The target is a RelE/ParE family toxin from a type II toxin-antitoxin system in Mobiluncus. The site spans a helix near its N terminus, several strands and neighboring loops, and the binder is an antibody Fv. All structures and outcomes here are computational predictions, presumably reasonable guesses but not measured results.

Target sequence: MFIAPLAERQIDAIYAYLASALLVPETAIEIVDAIEEGILSLEVMPNQGALRKTGAYAGQYRQMFAGRFVIMYWVDDAARTVMVVAVKHTLQDF

Starting design: VH: EVQLVESGGGLVQPGGSLRLSCAASGFTIITYEIHWVRQAPGKGLEWVASILGGMGLTYYADSVKGRFTISADTSKNTAYLQMNSLRAEDTAVYYCARLGGLGPGDYDERMYWGQGTLVTVSS VL: DIQMTQSPSSLSASVGDRVTITCRASQSILNYLAWYQQKPGKAPKLLIYSASSLQSGVPSRFSGSRSGTDFTLTISSLQPEDFATYYCQQYLITPLTFGQGTKVEIK

Predicted structure:
Amino acid sequence: MFIAPLAERQIDAIYAYLASALLVPETAIEIVDAIEEGILSLEVMPNQGALRKTGAYAGQYRQMFAGRFVIMYWVDDAARTVMVVAVKHTLQDF
Amino acid sequence: EVQLVESGGGLVQPGGSLRLSCAASGFTIITYEIHWVRQAPGKGLEWVASILGGMGLTYYADSVKGRFTISADTSKNTAYLQMNSLRAEDTAVYYCARLGGLGPGDYDERMYWGQGTLVTVSS
Amino acid sequence: DIQMTQSPSSLSASVGDRVTITCRASQSILNYLAWYQQKPGKAPKLLIYSASSLQSGVPSRFSGSRSGTDFTLTISSLQPEDFATYYCQQYLITPLTFGQGTKVEIK
């Protein structure tokens, strides 16, 4: 299991926004914990996320939900590992 | 050695179109964030667009949404910025920059910049 | 969007002076802040990343610090080659945003 720098920044941004801008630090912790639990579930069920449908890399990246957040990842079959590349809110315009 | 080389700048009339290129070497473009940042003459730095190569995710500044399109060609290891409906205020040096890796072991927070390419929009 | 408010917009200083430039983020960005130096006709040059980490090859007279959402670039003893414009940049989330810049001029 590896978490890419972008995904780490996005998780940090979610926490920072909830805890510091919205002033709900307990909720921020609960949300980050749910995201981390979703990420850890990929070690057991790496193919649970739906394949992305479009783009140059359709069929390579997967997405799964942790509450209102999408975890984007790919599975490196050769290394037998999961690479988490992004975490974003499902309703945000990216 | 990480290198980014921008090209395709030039003089264009308002309402015209231009495509910028960002040729990458020393790394694989689809495993990184690629950003375009511009600087109008005598002005500050303004982020324009981003592509998260392997995921196909693209982001645009409000000032360019609907007019500019960022893309990447993995076979050429090159990113592009298609600029349509150009305006005088789009006159700037356009920089291509790399941020963050999307693969294992690419943990470097530093932004790497190209040399820039000048776009002049003038009647 | 995270706004970066940089001050001052310009300053004049003598060789040997201590120079301080500040940047404030509109919300928490943790340590995801970079400082750049830019000379005319050149791309921005990275000085500081992660708020306080000095980039390789950058003189030790440059330092960065953070207090909450306030960030500071300090040049401990200004040198002739330090005449440039300086920018802060947050890189926590897109849109990536920059301070307005600080032009440092010699007296």

Antibody residues are marked HC (heavy chain) or LC (light chain), and unmarked residues are the target's. Numbering runs sequentially along each chain.

Given HC G54I/LC I93W, the first candidate, the model would expect greatly diminished binding. Originally, HC G54 grazes Y57 and LC I93 grazes A13. With both enlarged, the antibody cannot be placed reliably. Crowding is possible, but neither change can be singled out, and the start remains the working design.

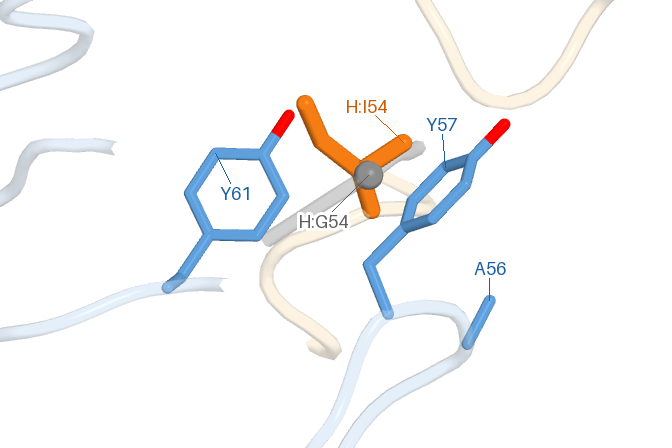
HC G54I is shown near A56, Y57 and Y61, with the old side chain gray, the new one orange and target residues blue. The close-ups each come from a single predicted structure, whose polar contacts are dashed; a bond that most other predictions lack is treated as absent in the text.

Binding-wise, the HC G54A/L99Q/L102F variant is predicted to be about unchanged. HC A54 gains contact with the rings of Y57 and Y61, but HC Q99 loses leucine's contact with R9, and HC F102 keeps L6 while giving up V85. Gains and losses may cancel, and the changes are not kept.

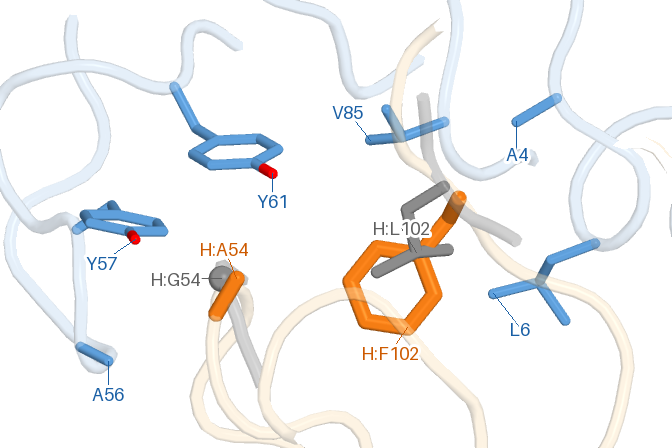
HC L102F and HC G54A are shown with L6, Y57, Y61 and V85.

With HC L57Y/HC Y59W/LC Y91W, the modelled antibody appears to bind far less tightly. HC L57 had skimmed R52, M72 and K88, HC Y59 had no stable partner, and LC Y91 made a backbone hydrogen bond with R9. The larger rings may not fit, though the new complex is too uncertain to tell.

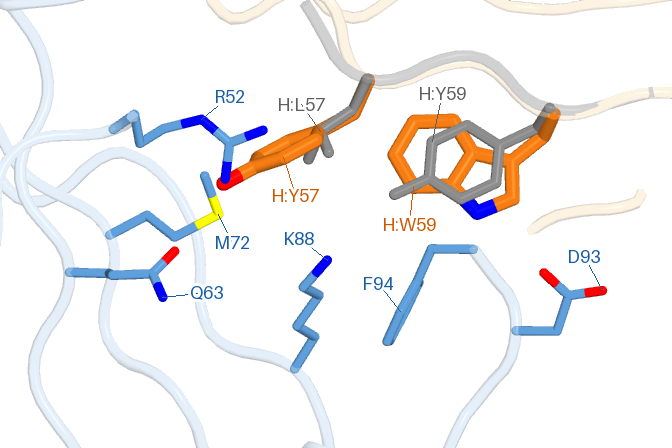
HC L57Y/Y59W is laid onto the earlier pose near R52, M72, K88 and F94.

Given LC L30Q/Y32M, the model would expect much weaker binding. Both original residues rest against D12, and LC Y32 also hydrogen bonds to it while lying against R9. No dependable structure emerges, but methionine lacks both the ring and the hydroxyl that suit this charged pair.

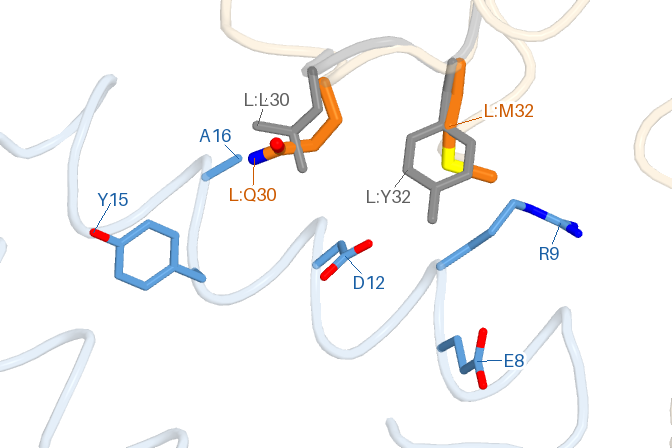
LC L30Q/Y32M is laid onto the earlier pose beside R9 and D12.

Predicted binding for LC L30I/Y32A is also severely impaired, with no clear docking arrangement. LC position 30 stays hydrophobic this time, while alanine removes the ring and hydroxyl that met R9 and D12. Suspicion falls on losing the tyrosine, although it is not changed alone.

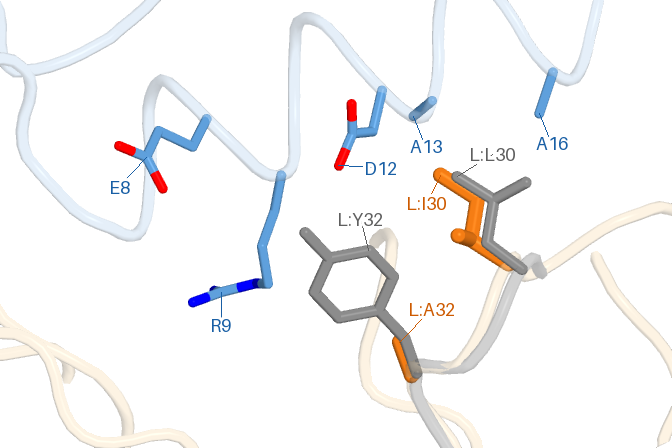
LC L30I/Y32A is overlaid on the earlier pose with R9, D12 and A16.

With LC L92A/I93L, the antibody is predicted to bind far less tightly. LC L92 had covered D12 and A13, with LC I93 just reaching A13. The new contacts are unresolved, but alanine is plausibly too short to cover this patch of helix.

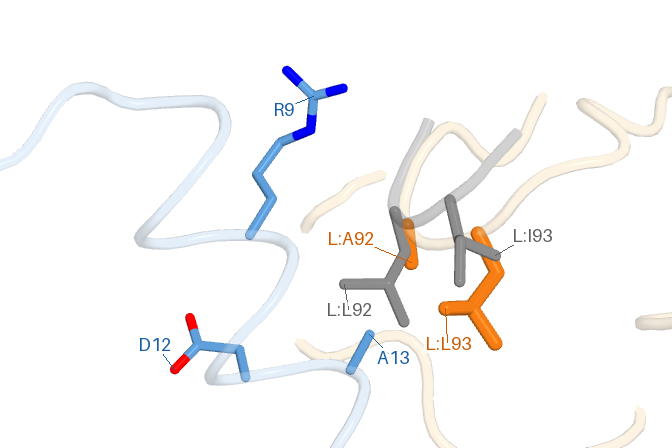
LC L92A/I93L is shown with R9, D12 and A13.

Given HC I30S/HC G53S/LC L30S, the model would expect diminished binding. Small polar serines replace HC I30, which lay against Y57, LC L30, which lay against D12, and HC G53, which had no lasting contact. Lost hydrophobic surface could explain the drop, though the variant's placement is uncertain.

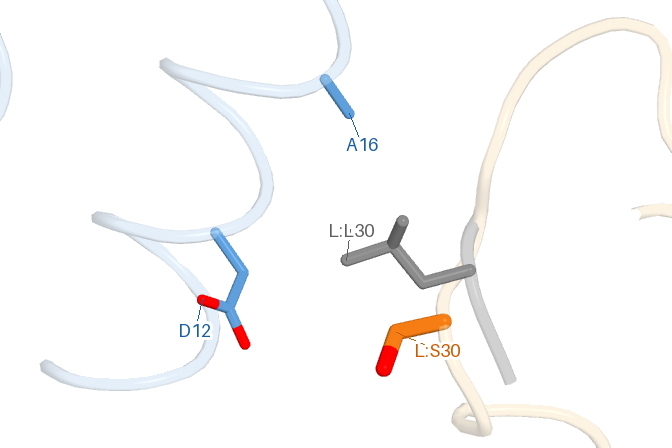
LC L30S is shown near D12 and A16.

Binding-wise, HC I30F/LC Y32D is computed to be heavily impaired, and the model settles on no orientation. The effect of phenylalanine on the Y57 contact is therefore unknown. Aspartate removes the tyrosine's hold on R9 and D12 and would put a negative charge near D12, probably causing repulsion.

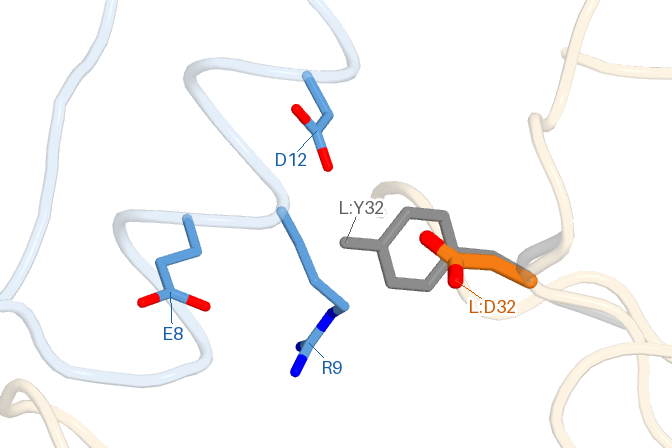
LC Y32D is laid onto the earlier pose beside E8, R9 and D12.

With LC Y32D/L92F, the antibody appears in the model to bind far less tightly, again without a trustworthy structure. Both replaced residues had touched D12. Every candidate lacking LC Y32 has fallen sharply, whatever accompanied the change, which suggests that this tyrosine is an anchor. The working design is still the start.

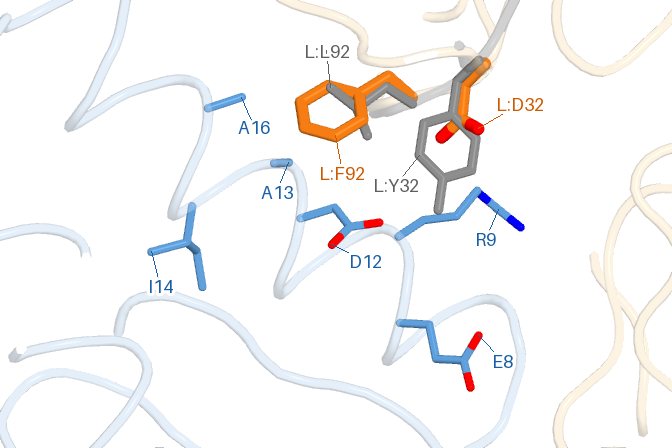
LC Y32D/L92F is overlaid on the earlier pose with R9, D12 and A13.

Given HC T31S/G56D/G103R, the model would expect improved binding. HC D56 reaches G55 in a target loop, where glycine had no steady partner. HC position 103 trades a faint contact with M83 for one with W74, and HC position 31 stays disengaged. Elsewhere, LC Q27 meets A21. The added contacts may account for the gain, and all three changes enter the working design.

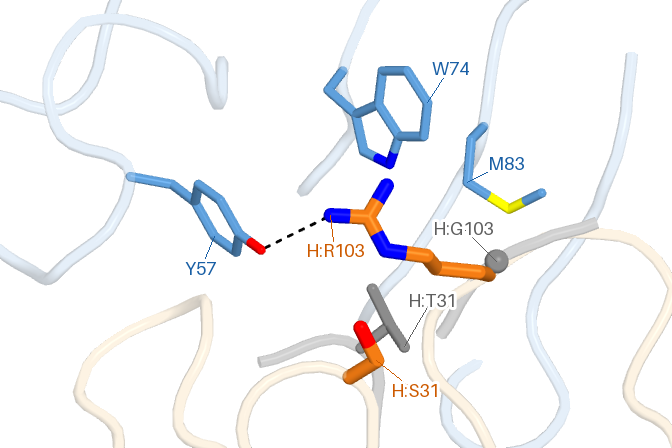
HC G103R and HC T31S are shown with Y57, W74 and M83.

Binding-wise, the HC D56G/R103Y variant is predicted to be impaired. The restored glycine gives up G55 and only brushes A56, while LC Q27 leaves A21. HC Y103 settles against M83 in place of arginine's light touch on W74, and HC G54 gains a backbone hydrogen bond with Y61, but these apparently do not compensate. The aspartate, the arginine or both seem useful, and both stay.

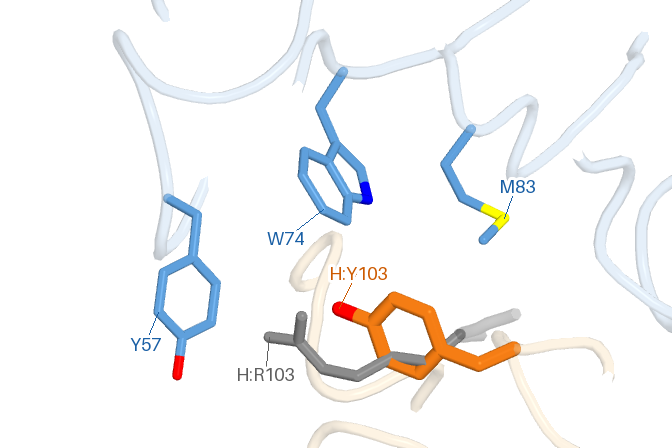
HC R103Y is shown with Y57, W74 and M83.

With HC G53S/Y59N, the antibody is predicted to bind more tightly. HC position 53 goes from grazing A56 to a hydrogen bond between their backbones. Where HC Y59 hardly reached F94, the smaller asparagine nestles against D93 and F94 and hydrogen bonds to the F94 backbone, so a compact amide seems to suit the target's C terminus.

Other contacts shift too. HC I30 meets A56, HC S31 hydrogen bonds to Y57 and HC E33 meets F94, while HC L52 leaves L6 and HC M55 leaves A86. Both changes are carried forward.

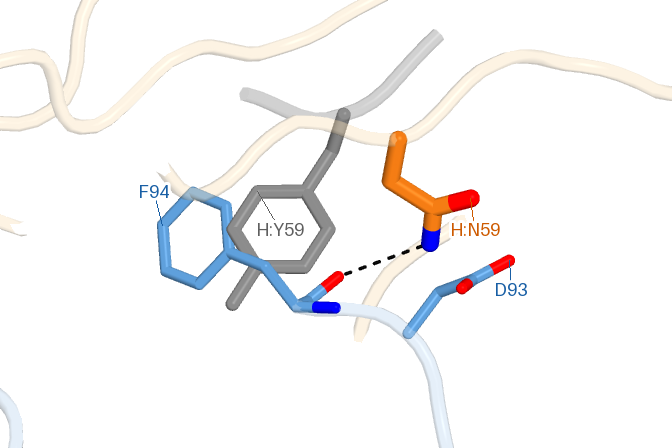
HC Y59N is shown beside D93 and F94.

Given HC I30S/G54I, the model would expect stronger binding. HC position 30 largely withdraws from A56 and Y57, while HC I54 lays a hydrophobic side chain against Y57 in place of glycine's backbone hydrogen bond. The hydrogen bonds from HC S31 and HC S53 disappear, but HC R103 gains a salt bridge with D76, HC E33 moves from F94 to L6, and LC L92 reaches R9.

Each change appeared earlier in a losing candidate, with different partners and a different background. Together they may hand Y57 from one isoleucine to another. Both join the working design.

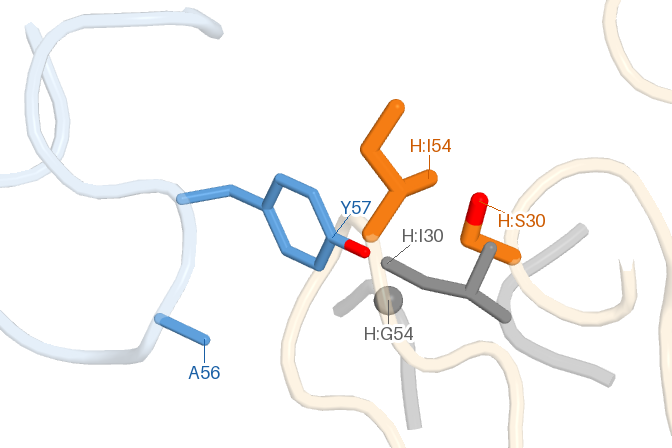
HC I30S/G54I is shown with A56 and Y57.

Predicted binding for HC T58S/P104V is greatly impaired. HC position 58, which only skimmed D93 and F94, now skims F94 alone. HC V104 keeps F2 but loses M83, HC R103 loses W74 and D76, and HC Y107 loses I3. Proline's rigidity may hold this third heavy-chain binding loop in shape, though the serine could contribute to the loss.

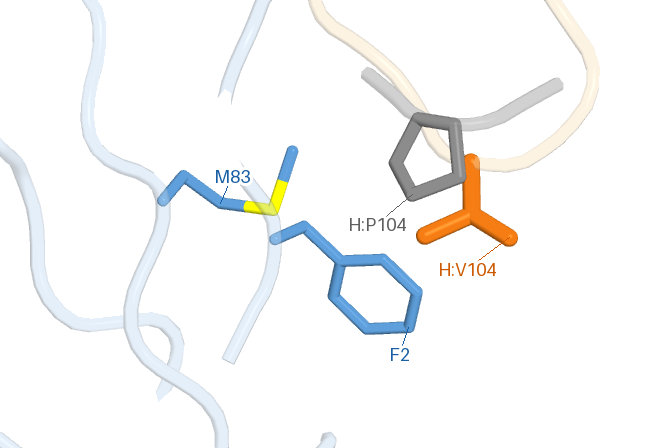
HC P104V is shown with F2 and M83.

With HC L99K/P104G, the modelled antibody appears to bind far less tightly and has no reliable placement. Lysine would bring a positive charge to where leucine lay against the positive R9. Glycine removes the ring that met F2 and M83 and probably loosens the loop. Either could be costly.

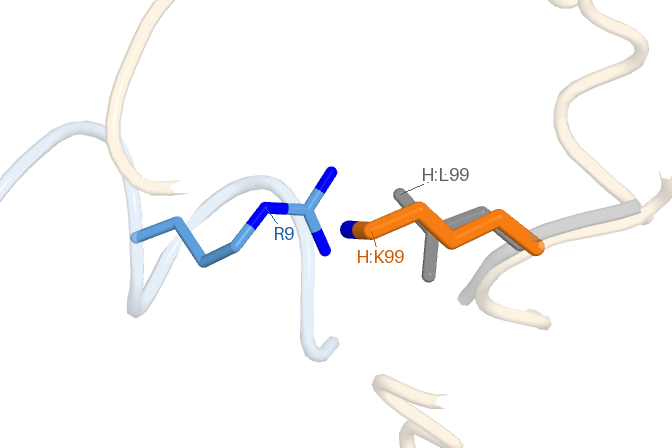
HC L99K is laid onto the earlier pose beside R9.

Given HC D56W/G101I/L102I, the model would expect greatly diminished binding. Locally, contact grows: HC W56 adds A56 to G55, HC I101 firms up a marginal contact with P5, and HC I102 adds A4 to V85. HC L52 also regains L6. However, HC S50 loses F94, HC L99 loses R9, and the salt bridge from HC R103 to D76 breaks. The extra bulk may displace more valuable interactions, and the changes are dropped.

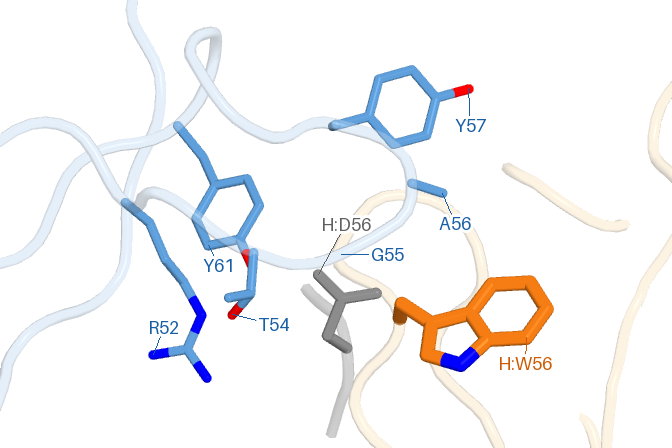
HC D56W is shown with T54, G55, A56 and Y57.

The best design overall carries HC I30S/T31S/G53S/G54I/G56D/Y59N/G103R and the original light chain. It is predicted to bind far better than the start, with a confidently modelled interface.

Final design: VH: EVQLVESGGGLVQPGGSLRLSCAASGFTISSYEIHWVRQAPGKGLEWVASILSIMDLTNYADSVKGRFTISADTSKNTAYLQMNSLRAEDTAVYYCARLGGLRPGDYDERMYWGQGTLVTVSS VL: DIQMTQSPSSLSASVGDRVTITCRASQSILNYLAWYQQKPGKAPKLLIYSASSLQSGVPSRFSGSRSGTDFTLTISSLQPEDFATYYCQQYLITPLTFGQGTKVEIK

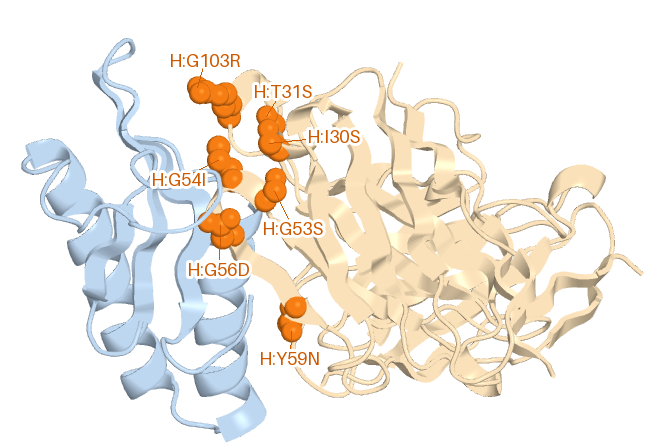
The final complex shows the target in pale blue and the binder in pale orange, with side chains that differ from the start as orange spheres.

On the target's helix, the predictions favor keeping the grip around R9 and D12. That means an acid at HC 33 for the salt bridge with R9, tyrosine at LC 32 for its ring and hydrogen bond, the backbone hydrogen bond from LC Y91, and leucines at LC 92 and HC 99. Across the strands, the best model uses hydrophobic HC M55, HC L57 and HC L102 around M72 and V85, proline at HC 104 against F2 and M83, and arginine at HC 103 for W74 and D76.

At the target's loops, the predictions favor isoleucine at HC 54 against Y57 paired with serine at HC 30, aspartate at HC 56 beside G55, and asparagine at HC 59 for the F94 backbone, accompanied by serine at HC 53. These arrived in groups, so their individual worth is uncertain. The predictions argue against replacing LC Y32 or HC P104, placing like charges beside R9 or D12, and adding bulk that wins local contact at the expense of the wider interface.